Reshaping a nanobody against the UPF0235 protein BWX44_01260

The target is UPF0235 protein BWX44_01260, from Spirochaetota: MRTPSARLLEHLDILKPALHEEKEGIVLDVYVIPRAPYDSVEGLRDGRILLRVKAAPEKGKANEAVLDLIADYFDIASSNLRILRGHSSKRKSILLQSFRENR

The starting nanobody, numbered sequentially along its chain: QVQLQESGGGLVQPGGSLRLSCAASGRTSSNNTMSWFRQAPGKEREFVAVASSGGDLIFYADSVQGRFTVSRDDAKNTVYLQMNSLKPEDTAVYYCAIYDPISLFTTLSYWGQGTQVTVSS

Folding the sequences together gives this model.
């Protein structure tokens, strides 16, 4: 396992209902509300982090916005993120691949 | 408010073992995360290991995976680091940290004073 980001370490315990380890790395479960007035990380509900994104739900746009929002929240490069499951669903599983802390 | 006390450091030969302990005193939430960092002379502080409350999630740096084991005794607010198969590159001051999240955006962090580990023949 490469070094987790400082923001992941700092919030690990509060986020752990939505976090789990798979063979490829740490996985974060989210629920996405598209077409929102603003992008935000809203909280934890039913084992998923609630995300609002301004982007439309059309394929690709909401998914790009979700990855950007998570990258910003964890202060990591978006190249260390990809959607494992739920590309066409509001319920998505995001792989947080191994990464080095930049700060 | 929260004080951390590391112990268990010392001088050991390559291939040896040490067990570090870090006890937290003062008020913390039950949701805290405890971790180990280390800093060798002339280098930046680096992550070693982390354990969430209850030990539900545990991660290690690649350089220590398979050699070090982190564990917690939550009743004592204490984290341990069992270090086996020690190498000269493990020589560093080892710091304990506790992260006490108040929200998704705000976390209080507390750091110990560090304990020296020296691996030398």
């Amino acid at each position: 396992m490469r070094t987790p980001s400082a923001r992941l370490l700092e919030h690990l315990d509060i986020l752990k209902p939505a976090l789990h380890e798979e063979k490829e790395g740490i996985v974060l479960d989210v629920y996405v509300i598209p077409r929102a007035p603003y992008d935000s990380v809203e909280g934890l509900r039913d084992g998923r982090i609630l995300l609002r994104v301004k982007a439309a739900p059309e394929k690709g746009k909401a998914n790009e916005a979700v990855l950007d929002l998570i990258a910003d929240y964890f202060d990591i490069a978006s190249s260390n993120l990809r959607i494992l499951r739920g590309h066409s669903s509001k319920r998505k599983s995001i792989l947080l691949q191994s990464f080095r802390e930049n700060r | 408010q929260v004080q951390l006390q590391e112990s268990g450091g010392g001088l050991v030969q390559p291939g040896g073992s040490l067990r570090l302990s870090c006890a937290a005193s003062g008020r913390t939430s039950s949701n805290n995360t405890m971790s180990w960092f280390r800093q060798a002379p002339g280098k930046e502080r680096e992550f070693v290991a982390v354990a969430s409350s209850g030990g539900d999630l545990i991660f290690y740096a690649d350089s220590v995976q398979g050699r070090f084991t982190v564990s917690r005794d939550d009743a004592k607010n204490t984290v341990y680091l069992q270090m086996n198969s020690l190498k000269p590159e493990d020589t560093a001051v080892y710091y304990c940290a506790i992260y006490d999240p108040i929200s998704l955006f705000t976390t209080l962090s507390y750091w110990g004073q560090g304990t020296q580990v020296t691996v030398s023949s």

All structures and binding effects described here come from computation, and none has been measured.

What does N31Y+S52D+Y99H do to the starting design? It is predicted to weaken binding. Originally, binder N31 rests against target D13, binder S52 grazes target L12, D13 and K16, and binder Y99 lies against target L9 and E10. The variant cannot be placed reliably on the target. An aspartate near the acidic D13 might be repelled, but any of the swaps could be responsible.

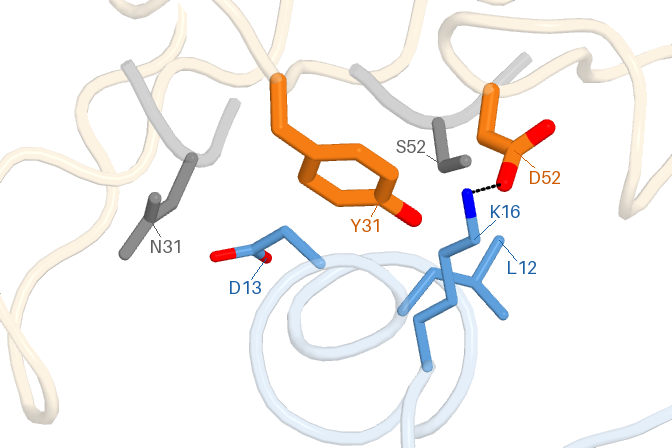
S52D and N31Y near target L12, D13 and K16, with old side chains in gray, new ones in orange and target residues in blue. These views use one predicted model apiece and draw its polar contacts as dashes; only those that persist from model to model count as bonds in the text.

How does L57G fare on its own? Predicted binding is reduced. Binder L57, in the CDR2 loop, nestles against target L12, K16 and L19. The variant has no dependable bound model, but glycine lacks a side chain, so lost hydrophobic contact and a looser loop are plausible causes.

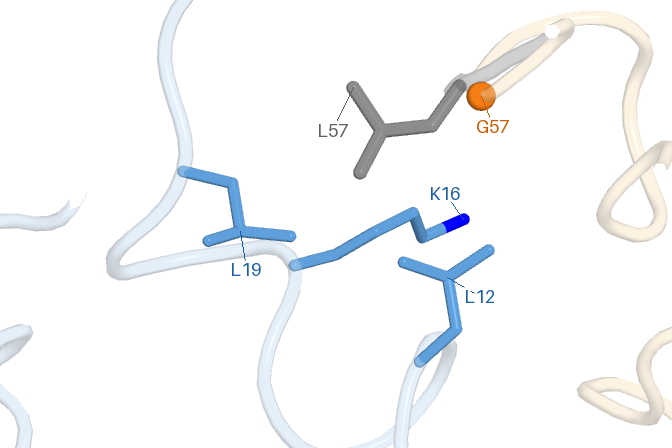
L57G beside target L12, K16 and L19.

What about S53F+S103Q+T107R? This combination is expected to hurt. Binder S53 hydrogen-bonds to target D13 and K16 through both backbone and side chain. In CDR3, S103 brushes target H11 and I14, while T107 hydrogen-bonds to target H11 and the E10 backbone. Each swap trades a small hydroxyl-bearing residue for a bulkier one, which could crowd the interface, though the new contacts are uncertain.

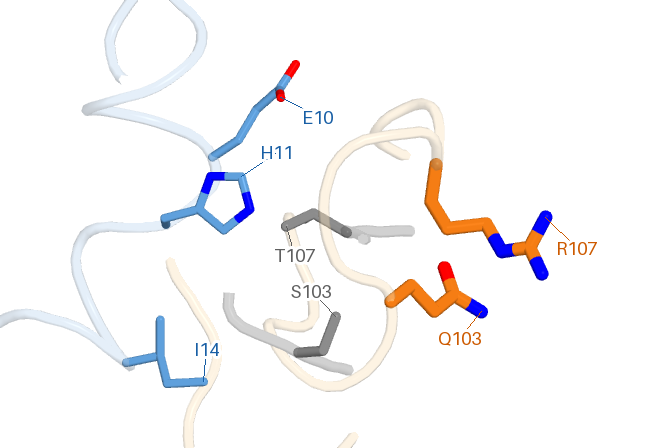
T107R and S103Q, overlaid on the earlier pose, with target E10, H11 and I14.

Does T33I make a difference? It is predicted to be harmful. Binder T33, in CDR1, touches target L12 and hydrogen-bonds to the backbone of target D13. Isoleucine keeps the branched shape but is larger and has no hydroxyl. With no reliable pose to inspect, the likely reading is that this spot suits a small polar side chain.

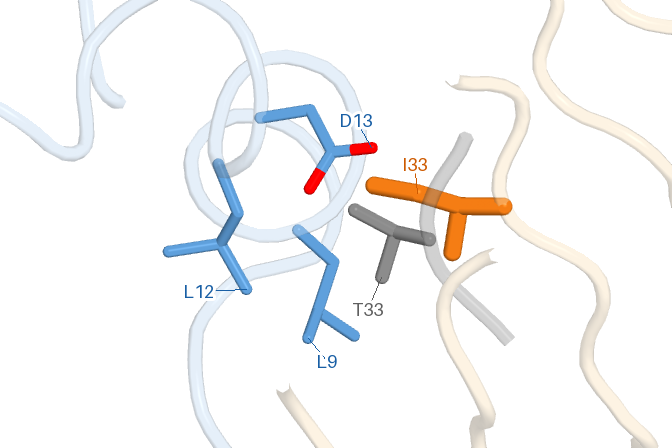
T33I with target L9, L12 and D13.

What happens with N32R+V50F+Y99W? Predicted binding is reduced. Binder N32 only skims target D13, while binder V50 and Y99 meet the target helix at L9 and L12, and at L9 and E10, respectively. All the replacements add bulk along that helix, but the variant's placement is too uncertain to show which matters.

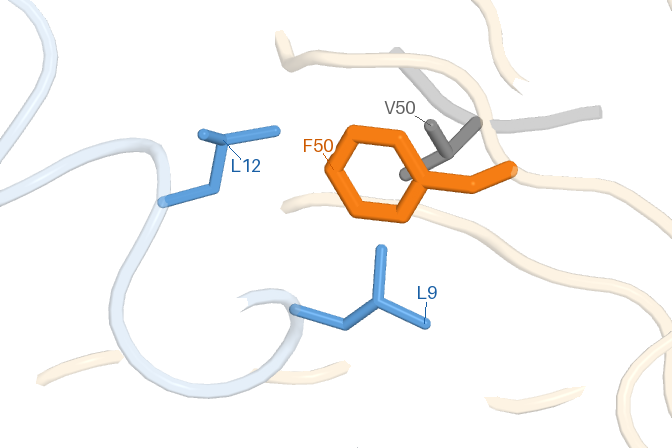
V50F next to target L9 and L12.

How about N31Y+T33L+L57I? These swaps are predicted to weaken binding, and they yield no trustworthy pose. They alter the binder's contacts with target L12, D13, K16 and L19. Leucine at binder position 33 lacks threonine's hydroxyl, just as isoleucine does, although the other swaps may contribute too.

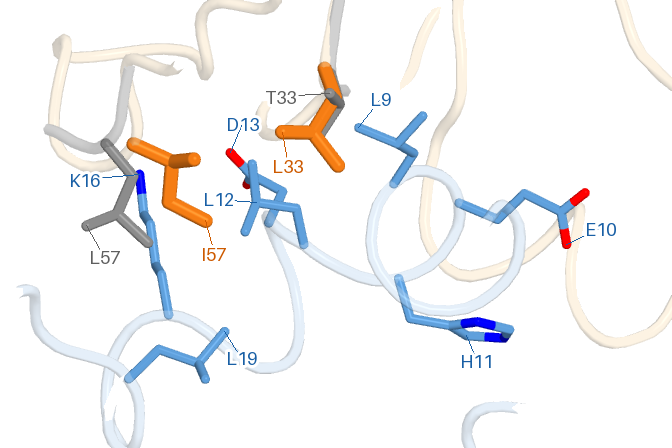
L57I and T33L, overlaid on the earlier pose, near target L9, L12, D13, K16 and L19.

What comes of T33N+Y99A+L104W? The set is expected to hurt. Binder L104, in CDR3, tucks against target I14, L15 and G43 while its backbone hydrogen-bonds to target H11 and Y73. Tryptophan may be too large there, and alanine at binder position 99 gives up the ring that covers target L9 and E10. Asparagine keeps binder position 33 polar but changes its shape. No reliable structure separates these possibilities.

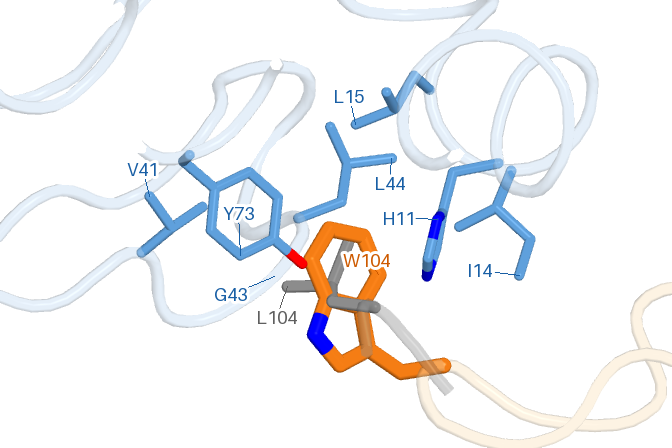
L104W among target H11, I14, L15, G43 and Y73.

What does S52R do alone? It is predicted to be harmful. The binder's small serine sits just within reach of target L12, D13 and K16. Arginine could in principle pair with D13, but the variant finds no convincing position. Its long, positive side chain may lack room or be repelled by target K16.

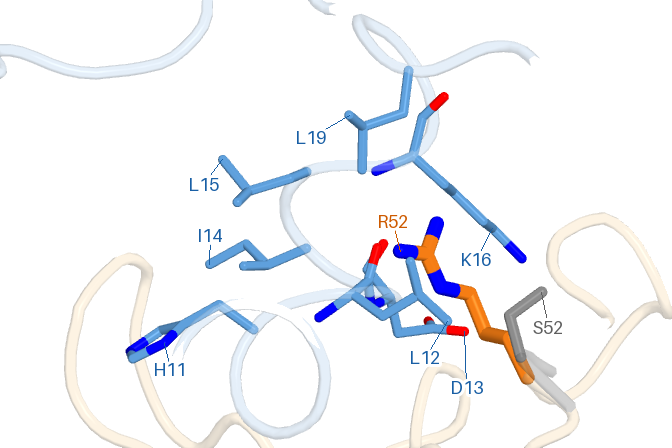
S52R, overlaid on the earlier pose, with target H11 through K16 and L19.

Where does S53L+L104P+T106V lead? Predicted binding is reduced, and the bound arrangement is unclear. Binder position 53 loses the hydroxyl that engages target D13 and K16. Proline has no backbone NH and restricts the loop, so it could disturb the hydrogen bonds from binder position 104 to target H11 and Y73. Binder T106 has only a faint contact with H11 to lose.

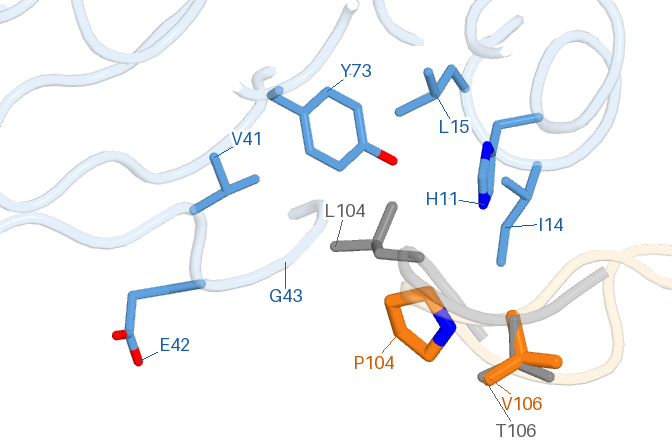
L104P and T106V, overlaid on the earlier pose, near target H11, I14, L15, G43 and Y73.

What is the effect of T33F+V50F+L57Y? It is predicted to weaken binding, so the starting nanobody remains the best design so far. All three original binder residues touch target L12. Surrounding that leucine with aromatic rings may overfill the space, though no dependable model confirms it.

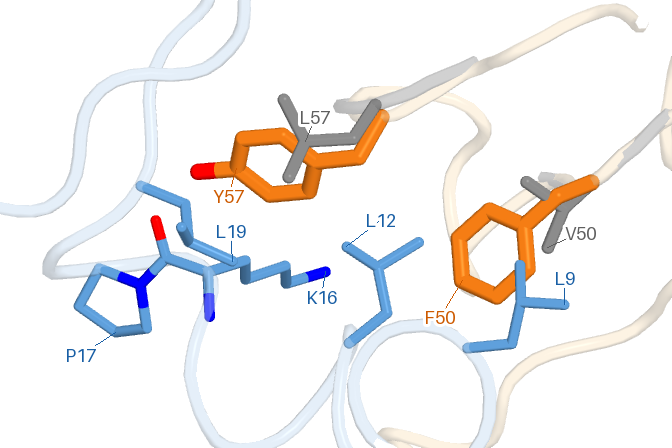
L57Y and V50F, overlaid on the earlier pose, with target L9, L12, K16 and L19.

How does N31T fare? Predicted binding is improved, and this becomes the best design so far. The threonine itself touches target D13 more lightly than the asparagine does. Elsewhere, however, binder T33 gains a hydrogen bond to target D13, and the backbone of binder T106 gains one to target H11. The benefit therefore seems indirect, perhaps because the loops settle differently against the helix.

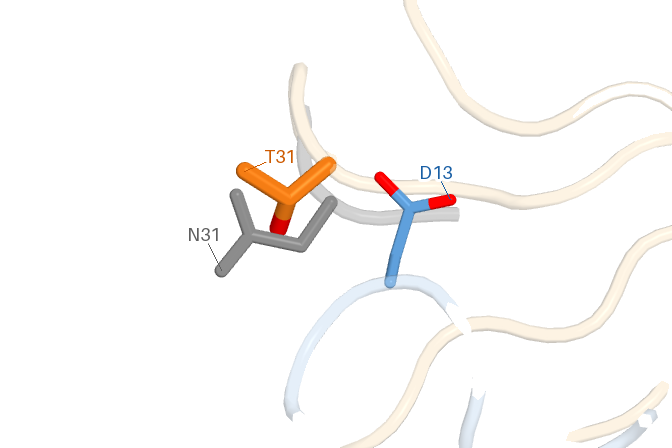
N31T beside target D13.

With N31T in place, what does S52T+F105H+S109T do? It is predicted to strengthen binding, and all three swaps are carried forward. Binder S52 leans on target L12, whereas T52, with an extra methyl group, also meets D13 and K16. Binder H105 keeps the phenylalanine's contact with target Y73, and binder T109 just reaches target E10.

Elsewhere, binder Y60 gains a backbone hydrogen bond with target M1, and binder D56 and L104 settle against target K16 and E42, respectively. Binder T33 loses its new bond to D13, binder F47 leaves target L9, and L104 stops resting against Y73. A snugger fit at position 52 is a reasonable explanation, but no variant isolates it.

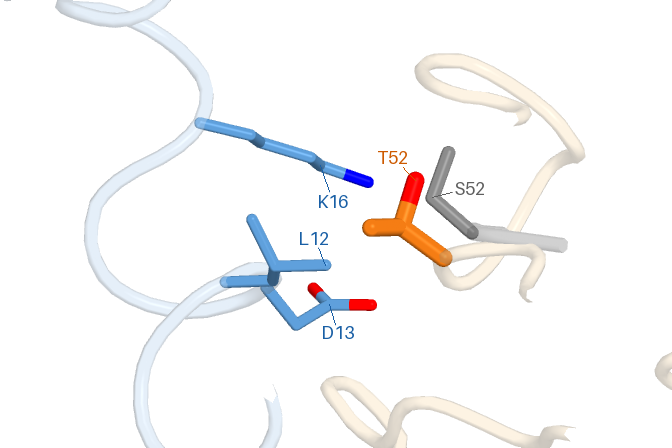
S52T with target L12, D13 and K16.

What follows from T52V+Y99W+T109V? Predicted binding is sharply reduced, with no credible bound pose. Valine resembles threonine in shape but lacks its hydroxyl, which may matter where binder position 52 faces the charged target D13 and K16. Tryptophan may also fit poorly against target L9 and E10, though Y99W is never tried alone.

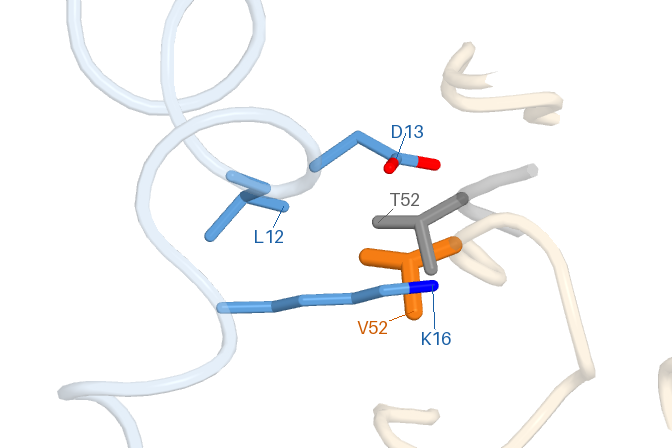
T52V near target L12, D13 and K16.

And S103A+L104I+T109S? This variant is expected to hurt. Binder I104 keeps the backbone hydrogen bonds to target H11 and Y73 and the contacts with I14 and G43, while exchanging E42 for L15. Binder position 103 still grazes target I14, and position 109 loses its light touch on target E10. These small shifts do not clearly explain the result.

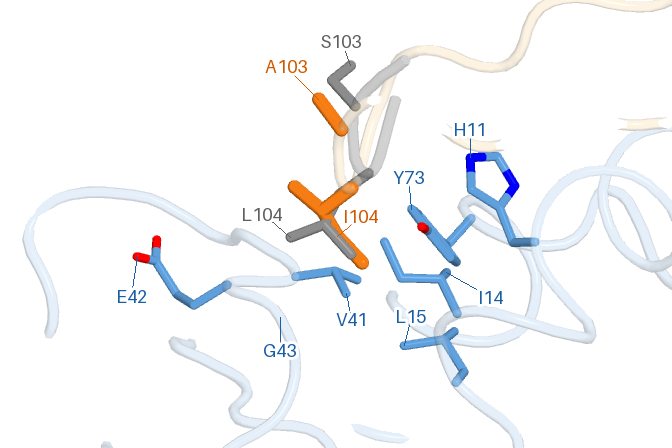
L104I and S103A among target H11, I14, L15, E42, G43 and Y73.

How does the design respond to S53N+L57E+S103L? The swaps are predicted to be very harmful, and the variant cannot be positioned with confidence. Glutamate brings a charge to where binder L57 lies against target K16 and the hydrophobic L19. Asparagine may not reproduce serine's hydrogen bonds to target D13 and K16, and leucine adds bulk near target I14. Any of these could contribute.

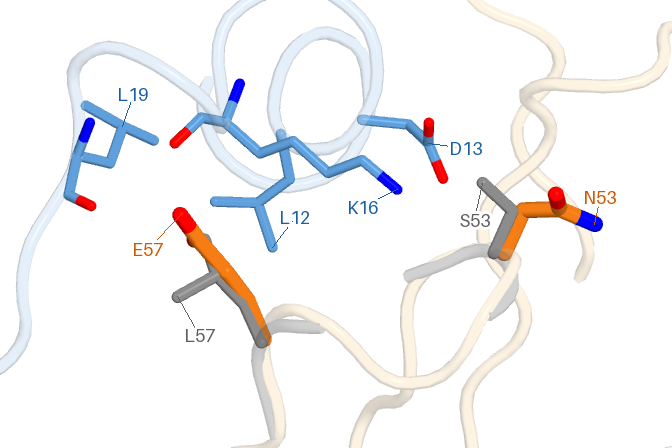
L57E and S53N, overlaid on the earlier pose, with target L12, D13, K16 and L19.

What about D100L+P101A+T107A, all in CDR3? The combination is predicted to be helpful and becomes the best design so far. Binder position 100 has no steady target contact before or after, and A101 keeps the proline's contact with target I14. Binder A107 still touches target E10 but loses the hydrogen bond to its backbone, while the backbone of binder S103 gains one to target H11. The loop may be adopting a more suitable shape, though no single swap can take the credit.

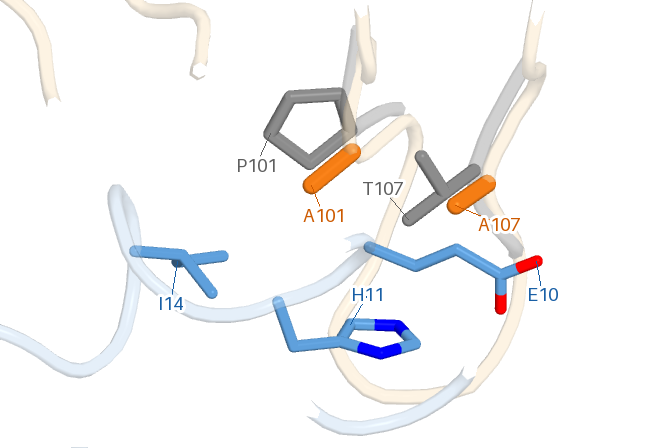
T107A and P101A beside target E10, H11 and I14.

What does Y99V+L104G+T109V do to that design? It is predicted to weaken binding greatly. Glycine removes the binder side chain lying against target I14, L15, E42 and G43, and valine replaces the ring over target L9 and E10. Binder T109 only brushes E10. Lost packing in CDR3 is a likely cause, although the variant gives no reliable structure to check.

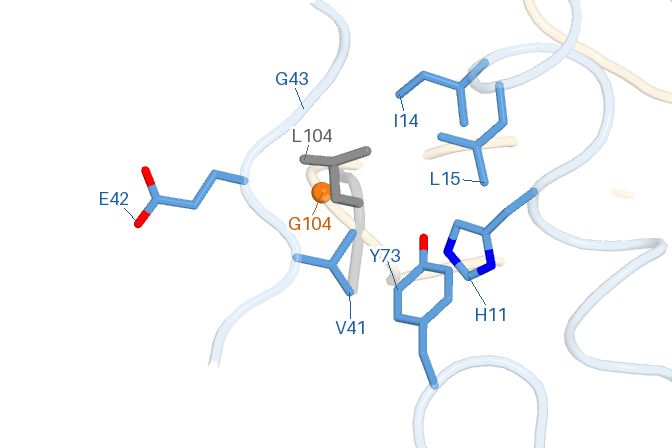
L104G, overlaid on the earlier pose, with target H11, I14, L15, E42, G43 and Y73.

What happens with V50F+S53R+Y99H? Predicted binding is essentially unchanged, and the swaps are not kept. Binder F50 retains target L9 and L12 and also reaches the target's P4 and F99. Binder R53 keeps the backbone hydrogen bonds to target D13 and K16 but loses the side-chain ones, and binder H99 still covers target L9 and E10.

Nearby, binder T31 moves against target D13 and I14, and the binder N32 backbone bonds to D13. Meanwhile, binder T33 loses its bond to the D13 backbone, and binder F59 leaves target M1 and L12. Gains and losses may cancel. V50F and Y99H also appear in earlier variants predicted to hurt, so those results cannot rule out either swap.

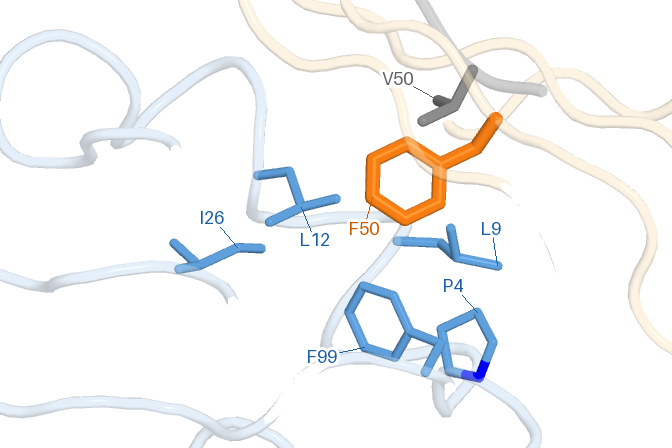
V50F with target P4, L9, L12, I26 and F99.

The best design overall carries N31T+S52T+D100L+P101A+F105H+T107A+S109T, and its predicted binding is greatly improved over the start, with a confidently modelled interface.

Its sequence is: QVQLQESGGGLVQPGGSLRLSCAASGRTSSTNTMSWFRQAPGKEREFVAVATSGGDLIFYADSVQGRFTVSRDDAKNTVYLQMNSLKPEDTAVYYCAIYLAISLHTALTYWGQGTQVTVSS

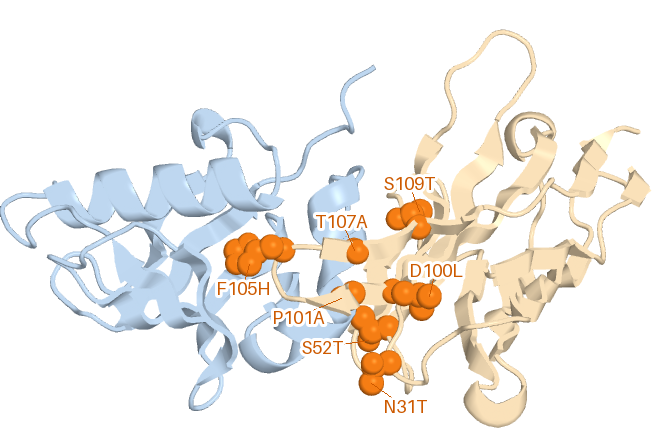
The final complex, with the target in pale blue, the binder in pale orange and side chains that differ from the start as orange spheres.

The predictions favor a binder that covers the target helix from L9 to K16 with both hydrophobic contacts and hydrogen bonds. Binder F37, V50, L57, F59 and Y99 supply nonpolar surface around target L9, L12 and L19. Small hydroxyl-bearing residues at binder positions 33, 52 and 53 suit the region around target D13 and K16, where binder D56 adds a salt bridge to the lysine. In the framework, F47 rests on target T3 and P4, while Y60 and D62 hold the backbone of target M1. In CDR3, leucine at 104 fits against target I14, L15, E42 and G43, with its backbone bonded to H11 and Y73. Next to it, binder H105 touches target Y73 and bonds to the V41 backbone.

The predictions also favor threonine at binder position 31 and, as a group, L100, A101 and A107. They argue most directly against isoleucine at 33, arginine at 52 and glycine at 57. Replacing L104 looks risky too, although that evidence comes only from combined swaps. Added bulk along the helix is sometimes tolerated, but the modelled gains come mostly from modest swaps that preserve the hydrophobic contacts and the small polar residues facing target D13 and K16.